# Side-chain changes in a minibinder against a YceI-like protein

A phenylalanine on a β-strand lay at the centre of the binding site, with lysines and glycine-containing segments around it. The target was a lipid/polyisoprenoid-binding YceI-like domain-containing protein from Flavobacteriales, and the binder was a three-helix design of 67 residues.

Target sequence: MKTLLITLSTFLVAGMINAQDTSKVETYKIAFFSKDASGVFKEMKGEVVTNDDNTPTSFDLSIQTASINTGNGVQNKHAKSSEWFHSEKYPDITFKSREIVTNDEGVFAKGDLVLHGVSKAITLPLTVSSNETNHVYKTKFSVVRADYKLGPKSKVSPSIKIIAAVTIKK

Starting binder sequence: DEEEKEKIKTFLEMLEVLVEKFENGKMKKDTALNLLKVILDQVKAELSNEVYQQFKELIDEIKKEIN

All structures and outcomes were computed predictions, and none was measured in a laboratory.

In the starting model, binder M14 on helix 1 and L35, V38 and I39 on helix 2 surrounded target F33. The loop between these helices made backbone hydrogen bonds to target G71 and N72. Each variant was made from, and compared with, the best design so far, called the incumbent.

## Helix 2 across the target's strands

Predicted binding improved after T31->V/E65->K. Near the start of helix 2, threonine had touched only target G71, whereas the similarly sized but nonpolar valine also reached T70. Binder position 65, on helix 3, made no lasting target contact with either residue. The added packing was a plausible cause, although the changes were not separated. Both were carried forward.

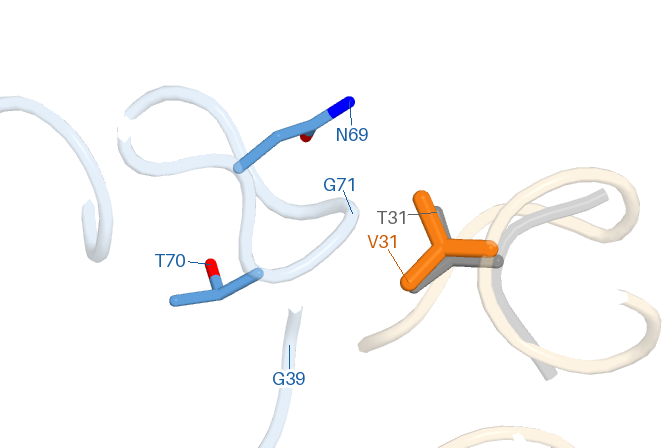
Binder T31->V beside target G39, N69, T70 and G71, with the old side chain gray, the new one orange and target residues blue. In every panel, a dashed line is a polar contact in that particular model; the discussion ignores those that don't recur across predictions.

V38->I was expected to leave the binder holding the target about as tightly. In the middle of helix 2, valine lay against target K29, A31, F33 and I163, and the larger isoleucine kept all but F33. Binder M14 gained target I163, while packing on target T70 and K29 by other residues lapsed. The extra carbon brought no evident benefit, and valine stayed.

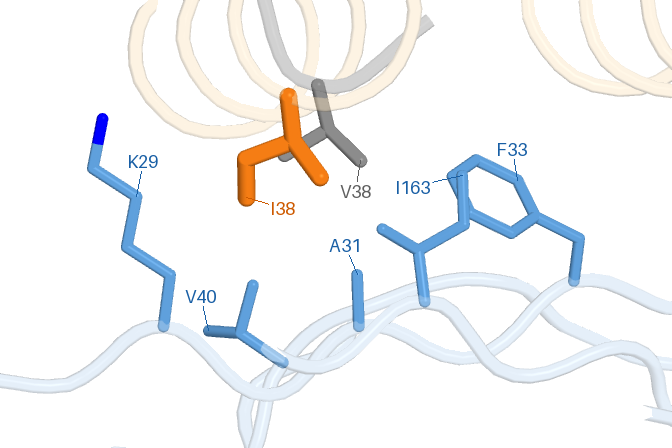
Binder V38->I among target K29, A31, F33, V40 and I163.

The V31->A/Q42->R/E46->A changes sharply reduced predicted affinity. In the incumbent, binder V31 met target T70 and G71, binder Q42 rested on target K140 and I163, and binder E46 formed a salt bridge with K140. The variant could not be placed reliably, so its contacts were unknown. Trimming side chains at both ends of helix 2 may have removed too much support.

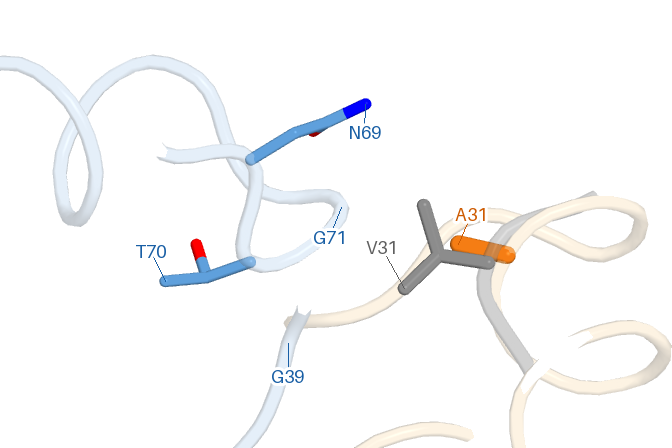
Binder V31->A near target G39, N69, T70 and G71, with the variant laid onto the incumbent's pose.

Modelled binding strengthened after A45->I. Alanine, late in helix 2, had made no persistent contact, while isoleucine reached target T127 and K138. A larger hydrophobic group can lie against a threonine methyl and the hydrocarbon stem of a lysine, which probably explained the gain. This variant became the incumbent.

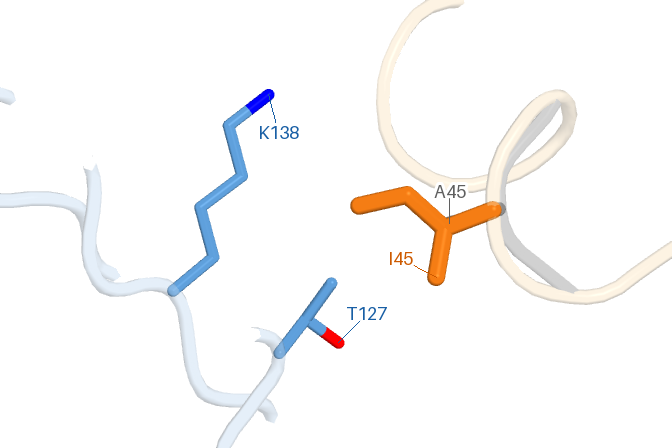
Binder A45->I beside target T127 and K138.

Q42->P/I45->S was predicted to loosen the binder's hold. Proline still touched target K140 and I163, as glutamine had, but serine lost the packing against target T127 and K138. That loss, proline's tendency to disrupt a helix, or both may have outweighed new contacts elsewhere, such as binder L18 with target F33. The incumbent was retained.

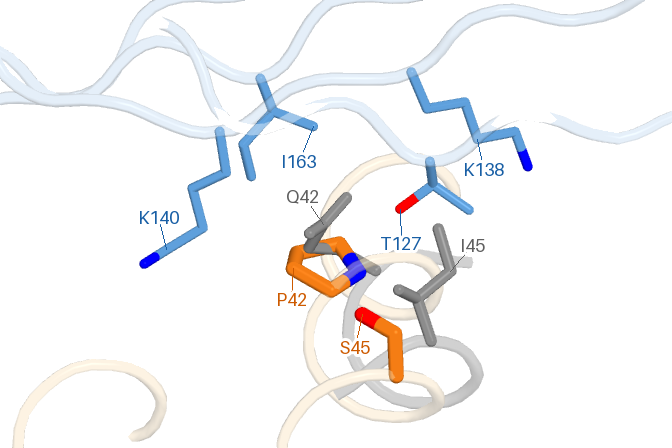
Binder Q42->P/I45->S near target T127, K138, K140 and I163.

## The flanking lysines and the central patch

The T10->E/N34->E/Q42->R changes enhanced predicted affinity. On helix 1, binder E10 kept threonine's contact with target K161 and added salt bridges to K140 and K161. On helix 2, binder E34 replaced a hydrogen bond to target K29 with salt bridges to K29 and K42, and also lay against V40. Binder R42 touched the same residues as glutamine. Pairing acids with lysines was the likely benefit, and all three changes entered the incumbent.

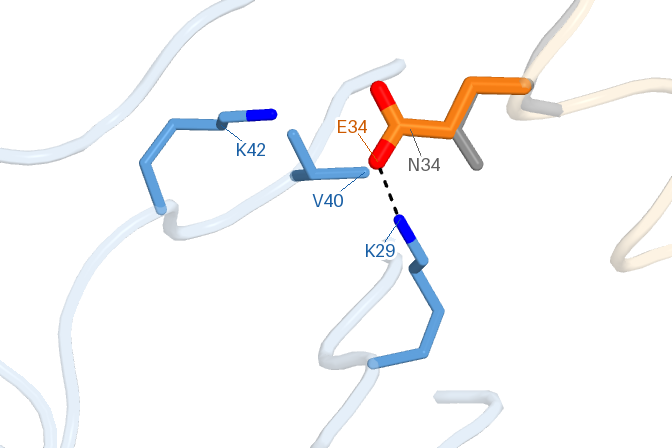
Binder N34->E beside target K29, V40 and K42.

In the prediction, L35->M/R42->Y left the binder less tightly bound, and it was set aside. Methionine kept leucine's central contacts with target F33, S38 and G39. Tyrosine added target K138 and T139 to arginine's contacts and hydrogen-bonded to the K140 backbone. At the opposite end, however, hydrogen bonds to target D36 and N72 and packing on T70 disappeared. The new side chains may have shifted how the binder sat.

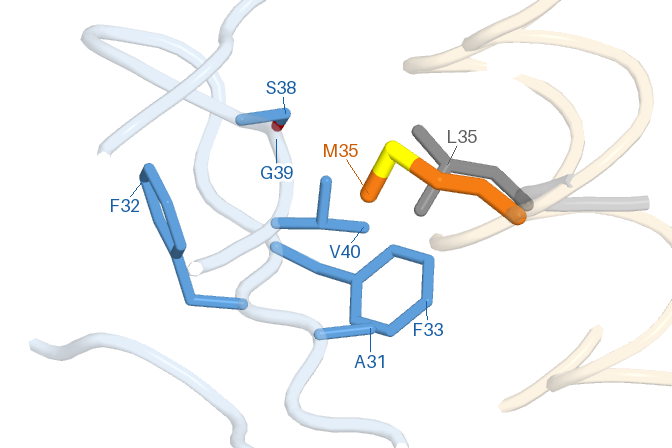
Binder L35->M among target A31, F33, S38, G39 and V40.

Computed binding deteriorated after E10->T/V31->T/I45->A, which restored three starting residues. Binder position 10 lost its salt bridges, position 31 lost target T70, and position 45 no longer reached target T127 or K138. The result agreed with the earlier gains without showing which loss mattered most, and the incumbent stood.

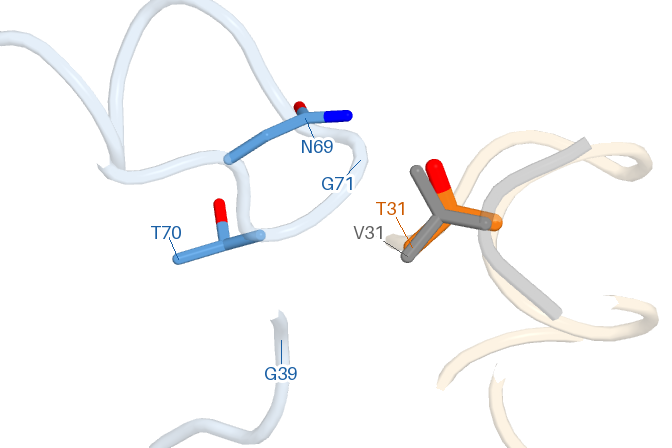
Binder V31->T beside target G39, N69, T70 and G71.

## The connecting loop and the edges of the helices

K26->L was expected to leave binding essentially as tight as before. This binder loop position hydrogen-bonded to target N72 through its backbone, and leucine did so just as lysine had. The side chain appeared to contribute little, and the change was not adopted.

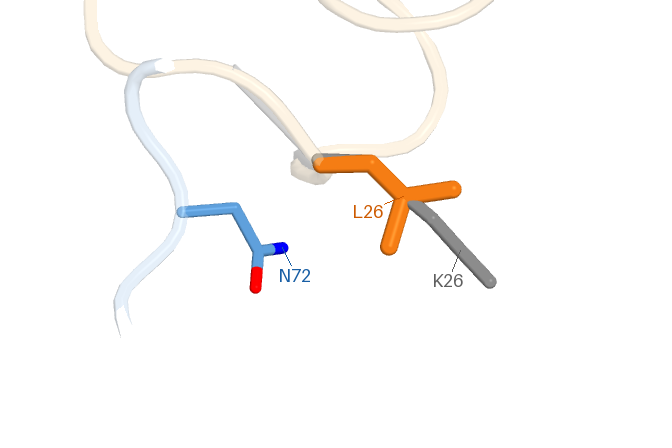
Binder K26->L beside target N72.

The E34->R/I45->A changes greatly reduced modelled affinity. Arginine lost glutamate's salt bridges to target K29 and K42 and only grazed V40. Target K29 also lost its packing with binder V38 and lay near the like charge of binder K37. Alanine again fell short of target T127 and K138. Charge repulsion at one site probably compounded the loss of packing at the other.

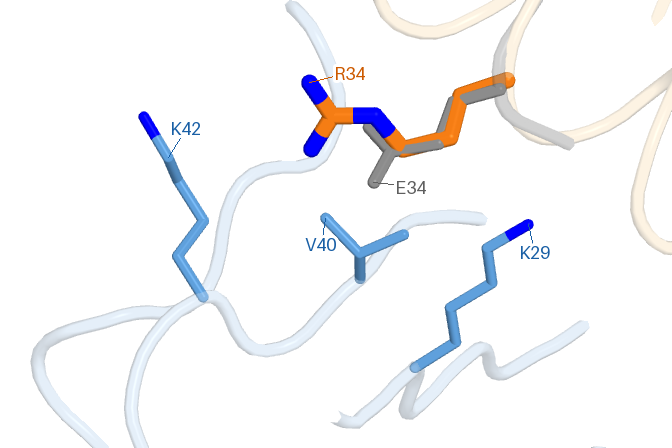
Binder E34->R near target K29, V40 and K42.

Predicted binding remained comparable after K26->L/R42->Q/E46->D, so the incumbent was kept. The loop's bond to target N72 survived, and glutamine covered target K140 and I163 as arginine had. The shorter aspartate retained the salt bridge to target K140 without packing against it, and binder V31 slipped off target T70. Arginine's charge at position 42 therefore seemed dispensable.

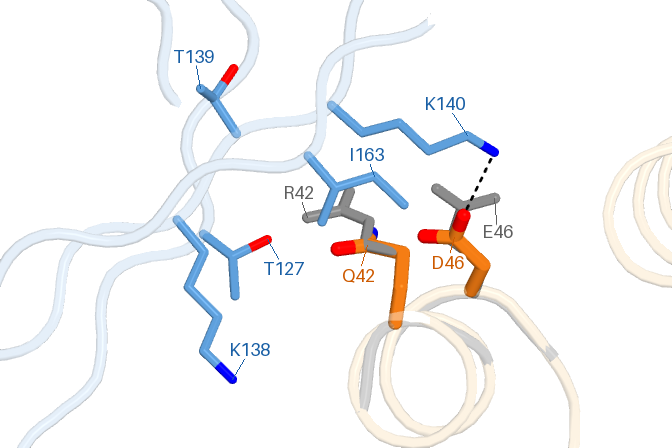
Binder R42->Q/E46->D near target T127, K138, T139, K140 and I163.

According to the prediction, F11->P/V17->A/E34->K left the binder gripping the target less tightly. On helix 1, proline lost phenylalanine's contact with target K140, while alanine brushed target S34 where valine had brushed S34 and K35. Lysine at position 34 gave up both salt bridges and scarcely reached target K29. Either the charge reversal or a proline within the helix could have caused the decline.

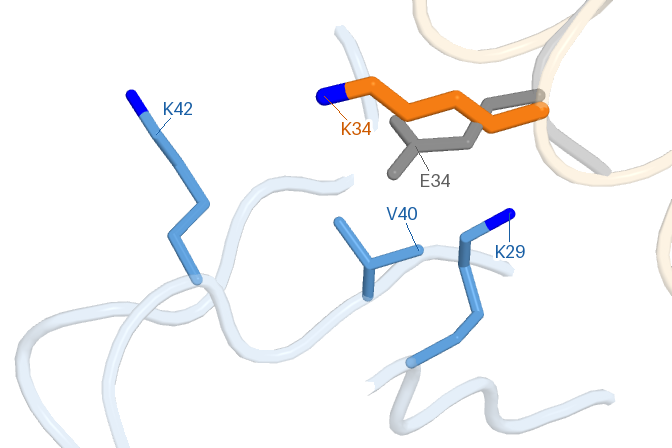
Binder E34->K near target K29, V40 and K42.

The K28->P/E34->M changes severely reduced computed affinity. In the binder loop, proline still touched target G71 but lost the backbone hydrogen bond to it, consistent with its lack of an amide hydrogen. Methionine preserved the packing on target K29 and V40 but could form no salt bridges. The bond to target N72 and the contacts of binder V31 also vanished, suggesting that this whole end of the interface had loosened.

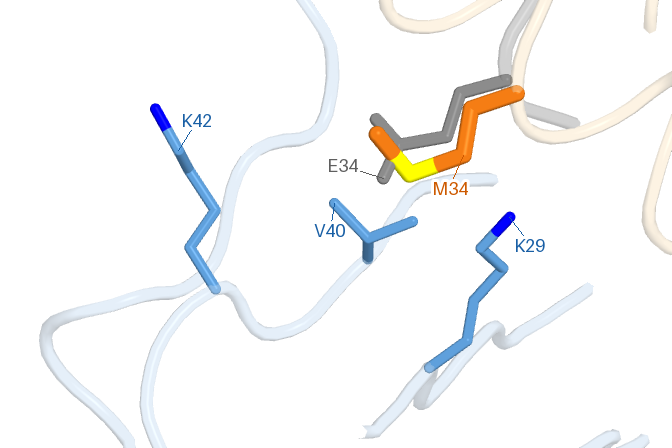
Binder E34->M near target K29, V40 and K42.

Modelled binding weakened after K26->R/R42->Y/I45->Q. Arginine preserved the loop's bond to target N72, and tyrosine again added target T139 and a bond to the K140 backbone. Glutamine hydrogen-bonded to target T127 but lacked isoleucine's contact with K138, and binder E46 separated from target K140. The new hydrogen bonds apparently did not repay the lost packing and salt bridge, and the incumbent remained.

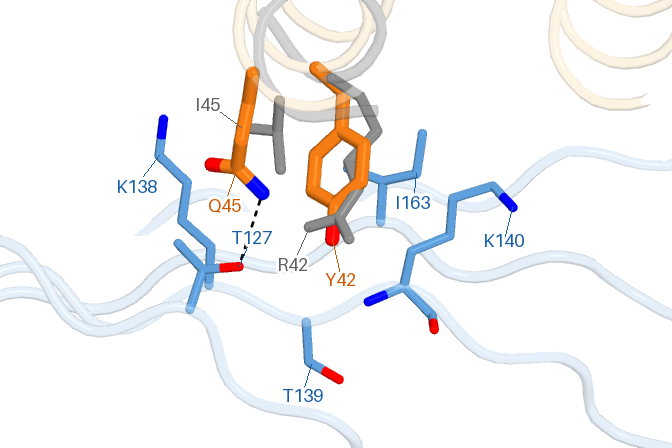
Binder R42->Y/I45->Q near target T127, K138, T139, K140 and I163.

## Helix 1, the loop and the adjoining core

E10->T/V17->N/I66->V was predicted to leave the binder about as tightly bound and was not carried forward. Threonine touched target K161 without glutamate's salt bridges, and asparagine rested on target K35, which valine had only skimmed. Binder position 66, on helix 3, had no stable target contact either way. Unless the other changes compensated, the salt bridges from position 10 added little.

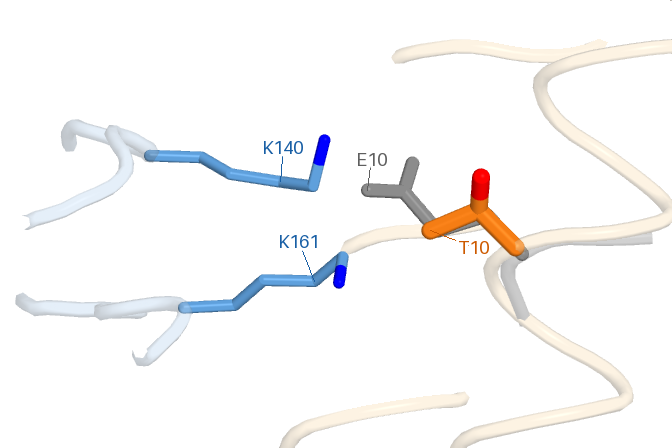
Binder E10->T beside target K140 and K161.

The K26->F change was neutral with respect to predicted affinity. Phenylalanine made the same backbone hydrogen bond to target N72, and its ring found no additional partner. As with leucine, the position seemed to act through its main chain, and lysine was kept.

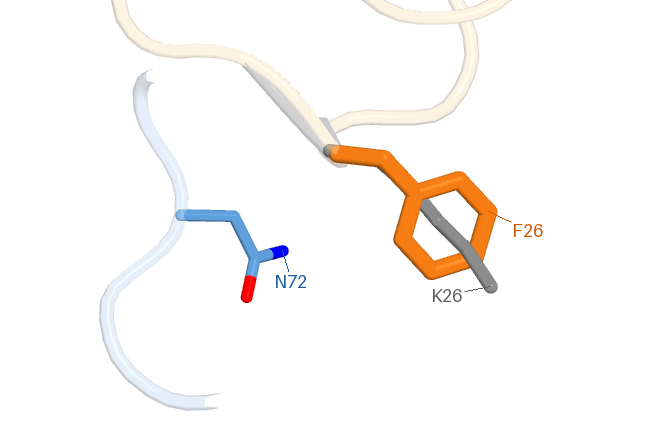
Binder K26->F beside target N72.

Computed binding deteriorated steeply after F11->L/K21->Y/E34->D. Leucine lost phenylalanine's contact with target K140. Tyrosine, late in helix 1, kept lysine's bond to the target D36 backbone, added one to A37 and lay against both. Aspartate still paired with target K29 but no longer reached K42 or V40. This suggested that length mattered alongside charge at position 34, although the helix 1 changes may have shared responsibility.

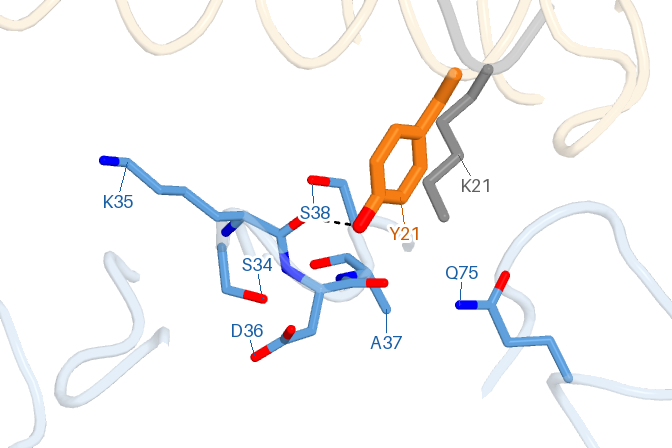
Binder K21->Y near target S34, K35, D36, A37, S38 and Q75.

L35->I was expected to leave the strength of binding much the same, and leucine stayed. Isoleucine covered the same target residues, F33, S38 and G39, as suited a hydrophobic side chain of equal size. The bond from binder K26 to target N72 and the contact of binder V31 with target T70 lapsed at no evident cost, so neither appeared essential.

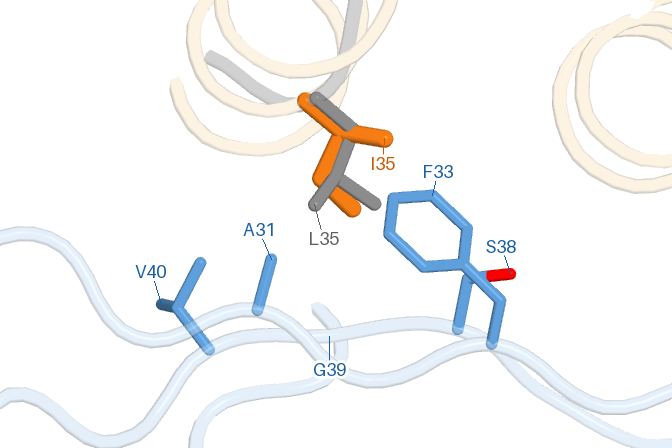
Binder L35->I among target A31, F33, S38, G39 and V40.

## The whole interface

The best design carried T10->E/T31->V/N34->E/Q42->R/A45->I/E65->K. Its interface was modelled with confidence, and its predicted binding was far better than that of the starting design.

Final binder sequence: DEEEKEKIKEFLEMLEVLVEKFENGKMKKDVALELLKVILDRVKIELSNEVYQQFKELIDEIKKKIN

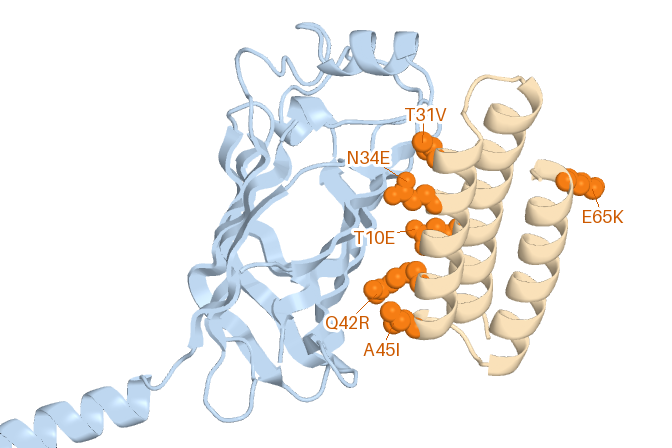
The final complex, with the target pale blue, the binder pale orange and side chains that differ from the start as orange spheres.

The predictions favored a hydrophobic centre, with binder M14, L35, V38 and I39 around target F33, and tolerated isoleucine at 35 or 38. They also favored nonpolar packing at both ends of helix 2. Isoleucine at 45, against target T127 and K138, was the only gain isolated by a single change. Support for valine at 31, against target T70 and G71, came from combined changes.

Among charged positions, the predictions pointed most consistently to glutamate at binder 34, long enough to pair with both target K29 and K42. Every variant that replaced it fared worse, although each carried other changes. Binder position 46 accepted either acid opposite target K140, position 42 accepted glutamine or arginine, and glutamate at 10 appeared optional. The binder loop engaged target G71 and N72 largely through its backbone, leaving the side chain at 26 free to vary.

The predictions disfavored variants with a basic, neutral or shortened residue at binder 34, a small or polar residue at 45, tyrosine at 42, loss of F11, or proline in the contacting helices or at 28. Because these features were tested in combinations, they were patterns to avoid rather than individually established causes.